Scientist: The target is the ATP synthase epsilon chain of Gluconacetobacter diazotrophicus: MMPIKVEIVSPEKVLFSRAVDMALIPGLEGDIAAMPDHAPMMLLLRGGVVELHQDGAVTDRFFVAGGFADMTETSCTILADQATALSDLSVEAAQARLAELEASYDKADKMNVPVLDLLMAKMQSARAEIEAAGGPAVQGA

The starting nanobody is: QLQLVESGGGLVQAGGSMRLSCAASRNIDSILVGWHRQAPGKQRELVAKIFKRFTPYADSVKGRFTISRDNTKNTVYLQMNSLKVEDTAVYYCAANDEDVEEDYWGQGTQVTVSS

The predicted pose of the binder on its target:
């Protein structure tokens, strides 16, 4: 099987740029596999873990806080709002961010649906981040 | 190792235009490249970045500055239009790839916008 070039980029740096057999990507509507010869597509990402597979094994995991993936037949570029190797995650930092988001949600105009949807997406990402960092399972992750 | 050389700076009148170049010592196809600037007495700030077709900008320069690249010349450009005195700064090219934790930096080029 031909490899696929996967690149994971945050606003600050390139976290990953190598050919792999497959990447599992947290799409907004469900996980999707980036594999060679996949039809070109662009998809929105939820907060979650990108898994990189080589020779039947997971070789790398990165947490992405959302963003999008630009997939072609030979490449997958993940443009993440934030991206972090799993070993660099902090349960405490993610918990603090979730608390701030929950407070913002409590203050928000409940008739302003676009703002509520954005806050809910950020809270989903924070909960997933806590779990990825090895913290306790969080409702709604 | 990656070397970056900026050029194109100088003196320009307000309302004028200028193009900066950042020549890289190797292929930039999978490299995150950006322009930063530092005015006297201020912290260095991001101006624009480019990775493949994606080009985020600082709010203060949106609509006036354009970042682009030419992979055949391993060069990133910053086209600066409608320049203001506030744009006066040393402009630095910076690059990041998977192999390094810290950015590579050029030496900077001075841009001075006179009224």
């Amino acid at each position: 099987m031909m490899p696929i070039k996967v690149e994971i980029v945050s606003p600050e740096k390139v976290l990953f740029s190598r050919a792999v057999d497959m990447a599992l990507i947290p799409g907004l509507e469900g996980d999707i596999a980036a594999m060679p010869d996949h039809a070109p597509m662009m998809l929105l990402l939820r907060g979650g873990v990108v898994e990189l597979h080589q020779d039947g094994a997971v070789t790398d995991r990165f947490f992405v806080a959302g963003g999008f993936a630009d997939m072609t037949e030979t490449s997958c570029t993940i443009l993440a709002d934030q991206a972090t190797a799993l070993s660099d995650l902090s349960v405490e930092a993610a918990q603090a961010r979730l608390a701030e988001l929950e407070a913002s949600y409590d203050k928000a105009d409940k008739m302003n649906v676009p703002v509520l949807d954005l806050l809910m997406a950020k809270m989903q990402s924070a909960r997933a981040e806590i779990e990825a960092a090895g913290g306790p399972a969080v409702q709604g992750a | 190792q990656l070397q970056l050389v900026e050029s194109g700076g100088g003196l320009v009148q307000a309302g004028g235009s200028m193009r900066l170049s950042c020549a890289a010592s190797r292929n930039i196809d999978s490299i995150l490249v950006g322009w930063h600037r530092q005015a006297p007495g201020k912290q260095r700030e991001l101006v624009a970045k480019i990775f493949k077709r994606f080009t985020p900008y600082a709010d203060s320069v949106k609509g006036r500055f354009t970042i682009s690249r030419d992979n055949t010349k391993n060069t990133v450009y910053l086209q600066m239009n409608s320049l203001k005195v506030e744009d006066t700064a040393v402009y630095y090219c910076a690059a990041n790839d998977e192999d390094v934790e810290e950015d590579y930096w050029g030496q900077g080029t001075q841009v001075t916008v006179s009224s």

Every structure and binding outcome here is computed rather than measured.

The first round is E98Y in CDR3, numbering each chain sequentially. The binder's Glu98 lies against target Phe16 and forms a salt bridge with Arg18. What is your verdict: a help, a hindrance, or neither for binding?

Colleague: A predicted help, so this becomes the parent sequence. Tyr98 lies along target Val14, Leu15, Phe16 and Ser17. Covering that strand with a broad ring probably outweighs the lost salt bridge.

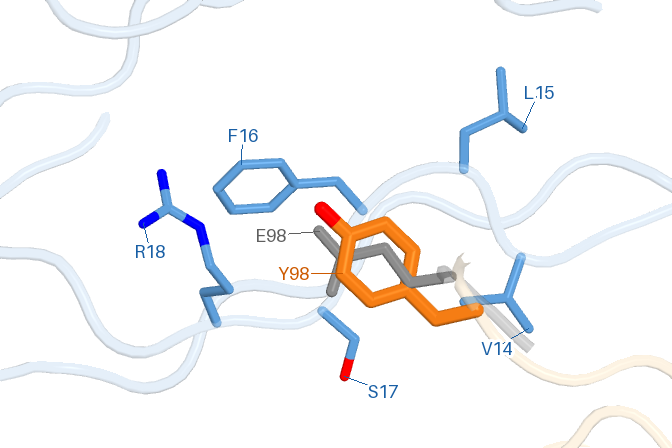
E98Y beside target Val14 through Arg18, with the old side chain gray, the new one orange and target residues blue. Here and below, any dashes link polar atoms that lie close in one sampled model; the text goes by what most predictions agree on, which may be fewer bonds.

Scientist: Our Pro56, in CDR2, has no steady contact with the target. Weaker or stronger with P56I?

Colleague: Stronger, as modelled, and the mutation is kept. Ile56 reaches target Pro11, and this added nonpolar contact may explain the gain. Elsewhere, our Tyr98 picks up target Arg18, while our Phe54 loses contact with target Met42.

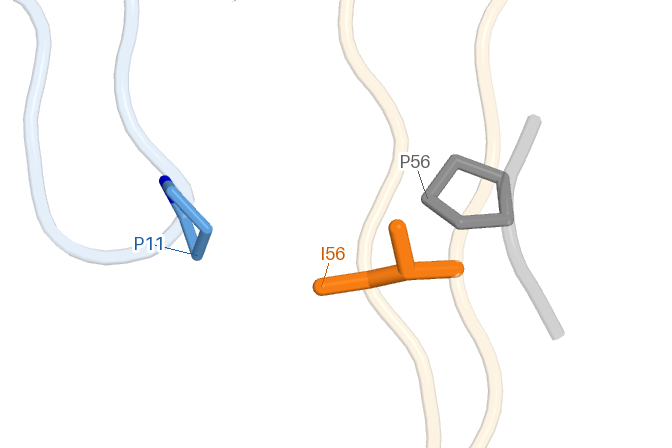
P56I shown with target Pro11.

Scientist: In CDR1, our Ser30 hydrogen-bonds to target Glu7. Does S30K raise, lower or preserve binding?

Colleague: It lowers predicted binding sharply, so serine stays. No reliable bound arrangement emerges. Lysine could in principle pair with glutamate, but its long chain may fit poorly where a short hydrogen bond donor sits.

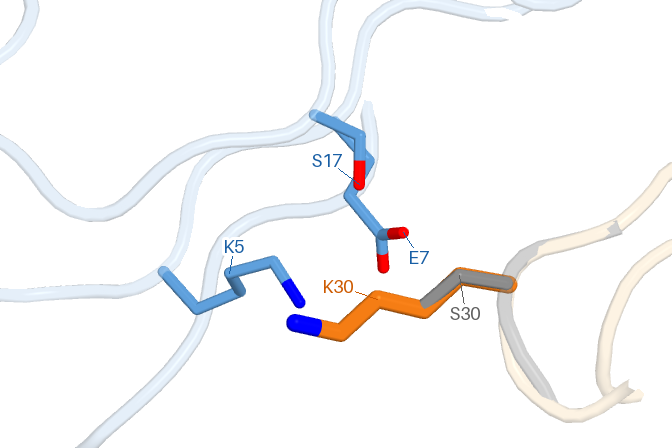
S30K overlaid on the parent's pose, near target Lys5, Glu7 and Ser17.

Scientist: Our Tyr98 now rests against target Leu15, Phe16, Ser17 and Arg18. Does Y98F leave binding unchanged?

Colleague: No, computed binding drops steeply, and we keep tyrosine. The variant cannot be placed on the target with confidence. Only a hydroxyl is removed, and the contacts don't explain so large an effect.

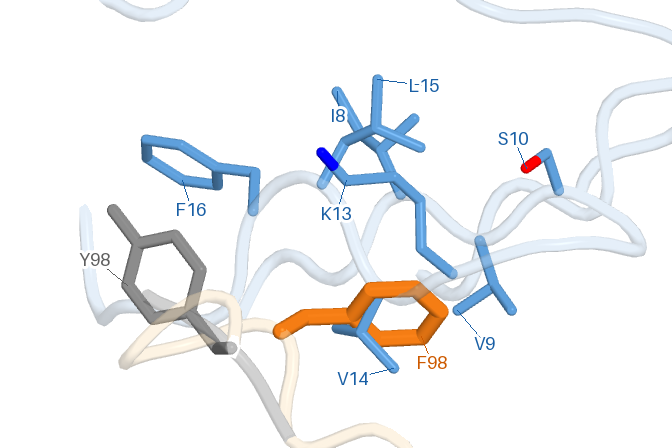
Y98F superimposed on the parent's pose, with target Ile8 through Ser10 and Lys13 through Phe16.

Scientist: Y98I replaces that same ring along target Leu15 through Arg18. True or false: this variant binds less tightly than the parent sequence?

Colleague: True, far less tightly in the prediction, so it is dropped. Ile98 touches target Val14 through Ser17 but misses Arg18, while our Phe54 gains target Thr77. A branched aliphatic group may cover this strand less well than a flat ring.

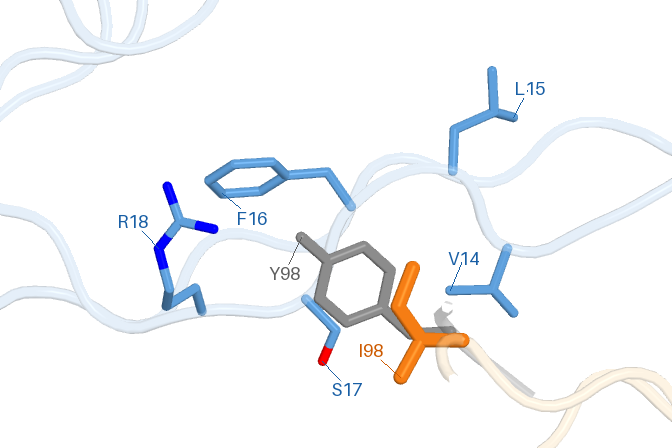
Y98I alongside target Val14 through Arg18.

Scientist: Next door in CDR3, Asp97 makes no lasting target contact. Is D97E a help, a hindrance, or neither?

Colleague: A help to predicted binding, and the parent sequence now carries E98Y+P56I+D97E. Glu97 keeps the negative charge and reaches one carbon farther, but it only grazes target Val14. That hardly accounts for the improvement.

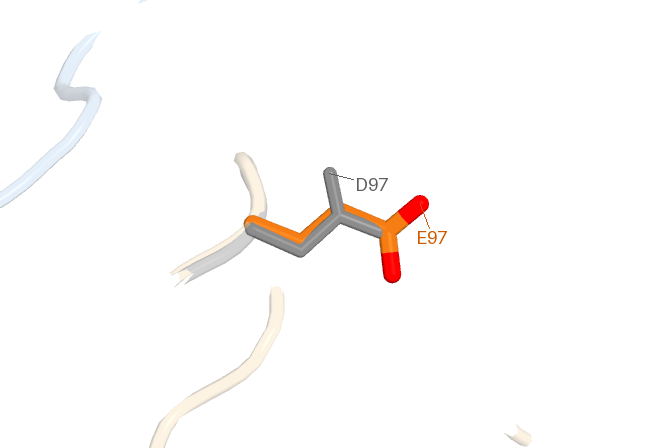
D97E, with no target residue near enough to be drawn.

Scientist: In this parent sequence, our Ser30 hydrogen-bonds to target Lys5 and Glu7. Weaker or stronger with S30T?

Colleague: Weaker, by prediction, so it isn't kept. Thr30 touches target Glu7, but the hydrogen bonds are gone. Threonine still has a hydroxyl, so perhaps its extra methyl keeps that group from pointing toward its partners.

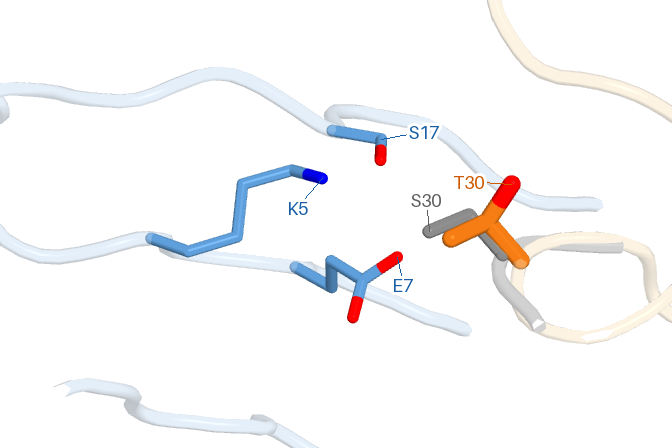
S30T with target Lys5, Glu7 and Ser17.

Scientist: Our Phe51, in CDR2, nestles against target Glu7, Val9, Val14 and Thr77. Tell me whether F51N raises, lowers or preserves binding.

Colleague: It greatly lowers expected binding, and phenylalanine remains. There is no trustworthy complex to inspect. A small polar amide is presumably a poor substitute for a ring covering the target's valines.

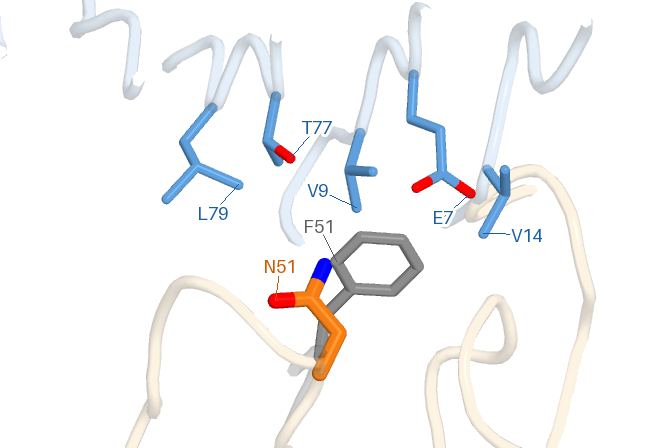
F51N placed on the parent's pose, among target Glu7, Val9, Val14, Thr77 and Leu79.

Scientist: S30R puts arginine in place of our serine that bonds to target Lys5 and Glu7. Does that leave binding unchanged?

Colleague: No, modelled binding goes down, and the parent sequence stands. Arg30 touches both residues and forms a salt bridge with target Glu7, but brings its positive charge close to target Lys5. That repulsion, along with the loss of serine's hydrogen bonds, may cost more than the bridge returns.

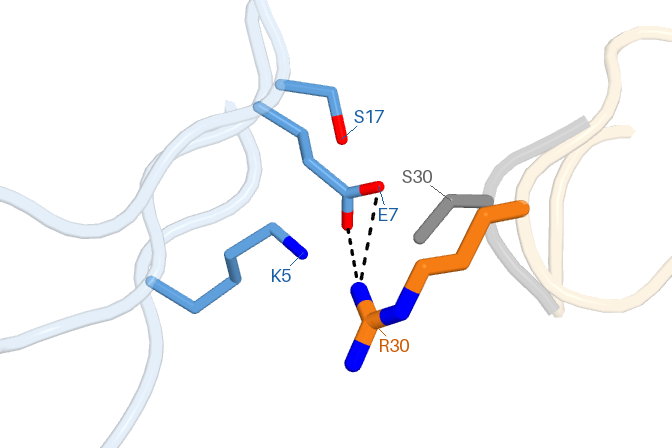
S30R near target Lys5, Glu7 and Ser17.

Scientist: Now Y98F comes with Glu97 present, where our Tyr98 spans target Val14 through Arg18. True or false: the variant binds less tightly than the parent sequence?

Colleague: False; predicted binding is roughly equal, and tyrosine is retained. Phe98 covers the same residues, so the hydroxyl looks dispensable here. The same mutation fares far worse alongside Asp97, which suggests that its effect depends on the neighbouring residue, though the contacts don't show why.

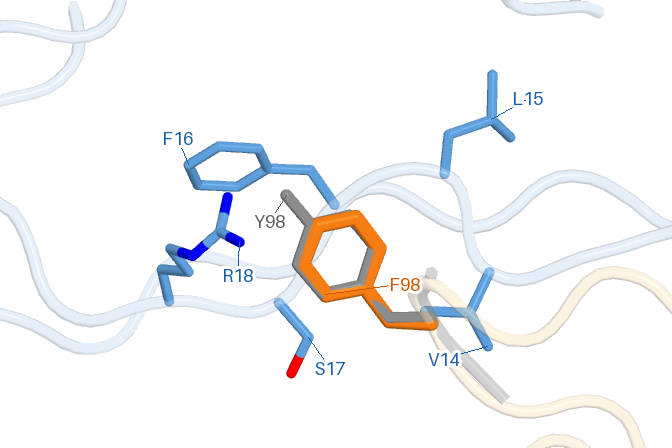
Y98F against target Val14 through Arg18.

Scientist: F51L keeps a hydrophobic side chain where our ring meets target Glu7, Val9, Val14 and Thr77. Your verdict: help, hindrance, or neither?

Colleague: A major hindrance in the prediction, so it is set aside. The variant finds no convincing placement. Hydrophobicity alone seems insufficient, and the size and flat shape of phenylalanine probably matter too.

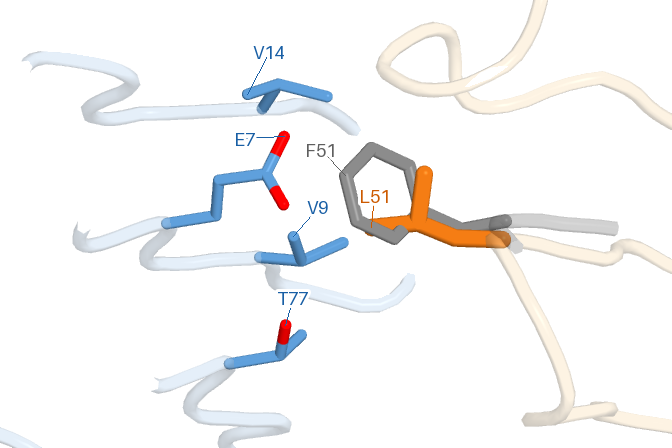
F51L with target Glu7, Val9, Val14 and Thr77.

Scientist: Our Leu32, in CDR1, sits against target Val9 and Lys13. Weaker or stronger with L32F?

Colleague: Much weaker, as computed, so leucine stays. Phe32 keeps those partners and adds target Pro11, Glu12 and Val14, while our Lys49 gains a hydrogen bond to the backbone of target Glu12. These additions don't explain the decline. The ring may be too bulky to sit comfortably, even though it touches more of the target.

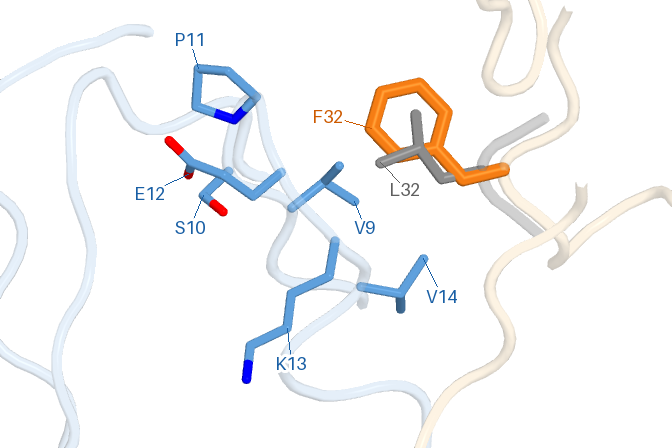
L32F beside target Val9 through Val14.

Scientist: F51W enlarges our ring facing target Glu7, Val9, Val14 and Thr77. Does it raise, lower or preserve binding?

Colleague: It lowers modelled binding by a wide margin and isn't carried forward. Trp51 trades target Val14 for Leu79. Our Lys49 gains packing against target Pro11, but our Ser30 loses its hydrogen bond to target Glu7. The larger ring plausibly shifts the fit enough to disturb its neighbours.

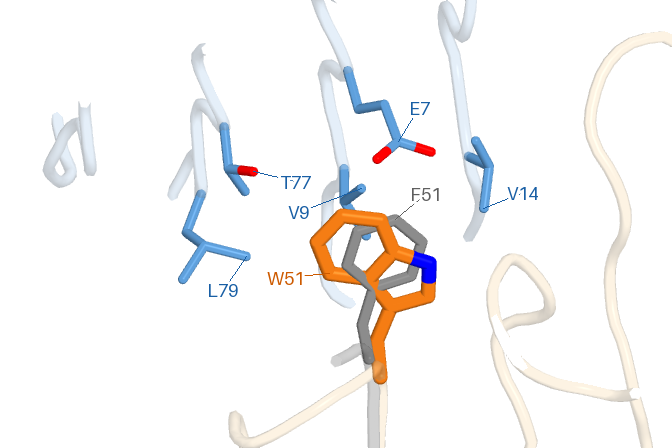
F51W among target Glu7, Val9, Val14, Thr77 and Leu79.

Scientist: L32A shortens our leucine that contacts target Val9 and Lys13. Is binding unchanged?

Colleague: No, expected binding falls a long way, so the parent sequence holds. No dependable bound structure appears. Alanine's methyl is probably too short to reach the target's valine and the nonpolar stem of its lysine.

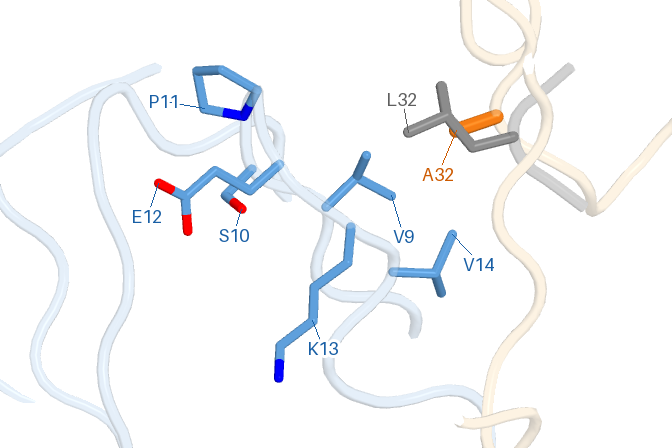
L32A overlaid on the parent's pose, with target Val9 through Val14.

Scientist: Y98P swaps proline for our tyrosine lying along target Val14 through Arg18. True or false: it binds less tightly than the parent sequence?

Colleague: True, it is predicted to bind less tightly, and it is left behind. Pro98 touches only target Val14 and Ser17. Its compact ring folds back onto its own backbone, so it likely cannot cover the strand as an aromatic side chain does.

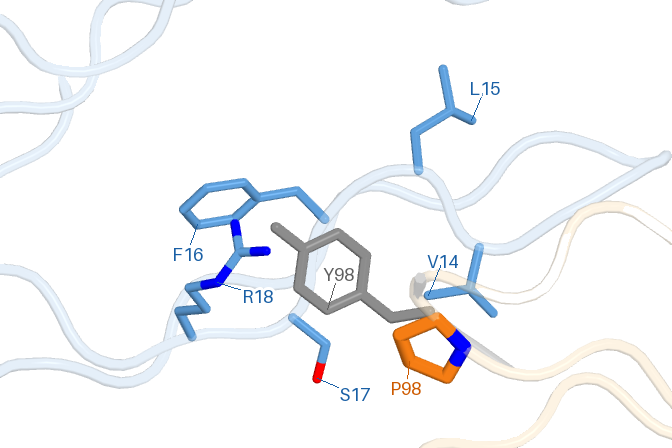
Y98P next to target Val14 through Arg18.

Scientist: L32N puts an amide where our leucine meets target Val9 and Lys13. A help, a hindrance, or neither?

Colleague: A large computed hindrance, so we keep leucine. How this variant would sit on the target is unresolved. Asparagine resembles leucine in outline but is polar, which suggests that this spot needs nonpolar character as well as a suitable size.

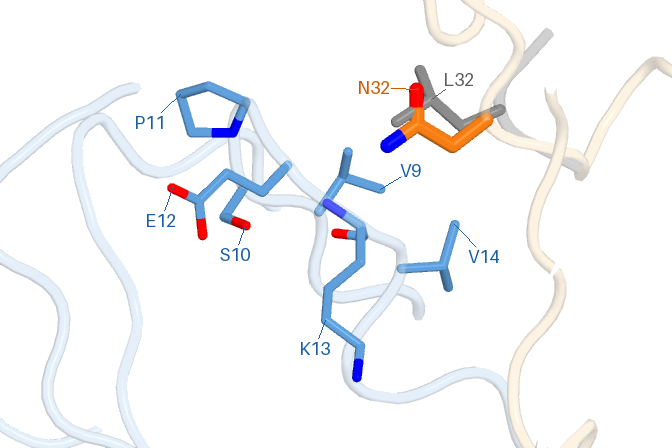
L32N superimposed on the parent's pose, beside target Val9 through Val14.

Scientist: Y98D places a short acid where our tyrosine covers target Val14 through Arg18. Weaker or stronger?

Colleague: Weaker in the prediction, and tyrosine stays. Asp98 touches target Phe16 and Ser17, hydrogen-bonds to the Ser17 backbone and forms a salt bridge with Arg18. Our Asp99 also pairs with that arginine. As with the original glutamate, charge pairing appears to be worth less here than broad aromatic contact.

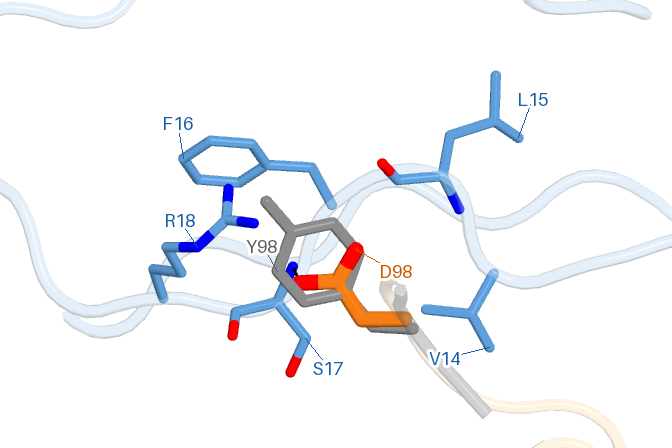
Y98D with target Val14 through Arg18.

Scientist: Which design comes out best overall?

Colleague: E98Y+P56I+D97E, which is predicted to bind far better than the starting nanobody and has a confidently modelled interface. Its sequence is: QLQLVESGGGLVQAGGSMRLSCAASRNIDSILVGWHRQAPGKQRELVAKIFKRFTIYADSVKGRFTISRDNTKNTVYLQMNSLKVEDTAVYYCAANEYDVEEDYWGQGTQVTVSS

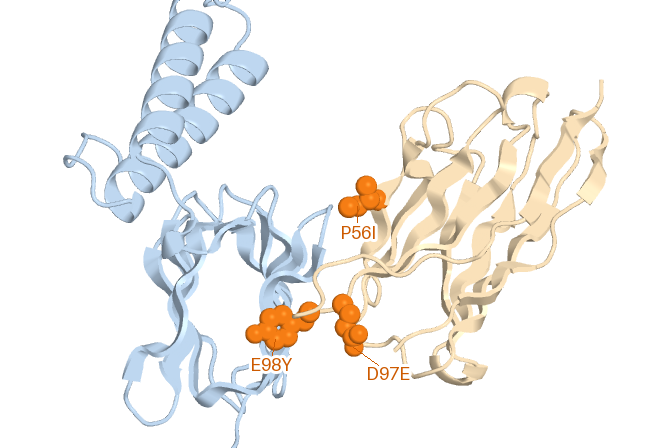
The whole final complex, with the target pale blue, the binder pale orange and the side chains changed by E98Y+P56I+D97E as orange spheres.

Scientist: So what does this target want from a binder?

Colleague: The predictions favor closely fitted nonpolar side chains around target Val9. On the binder, that means phenylalanine at 51 and leucine at 32, where the smaller, larger and polar replacements tried all fare far worse. They also favor serine at 30, whose small hydroxyl bonds to target Lys5 and Glu7. Avoid threonine or a long positive side chain there.

At binder position 98, they favor an aromatic ring along target Val14 through Arg18 over an acid, isoleucine or proline. Tyrosine is the safer choice, since phenylalanine matches it with Glu97 but not with Asp97. Isoleucine at 56 adds contact with target Pro11, and glutamate at 97 is preferred for reasons that remain unclear.

The rest of the modelled interface is never mutated, so its preferences are untested. Our Lys52 and Arg53 form salt bridges with target Glu7 and Asp70, respectively, and our Phe54 rests on target Phe68, Asp70 and Leu79. Our Lys49 and Asn96 hydrogen-bond to the target backbone at Pro11 and Val14. Where alternatives are compared, the predictions favor a matching shape over simply adding bulk or a salt bridge.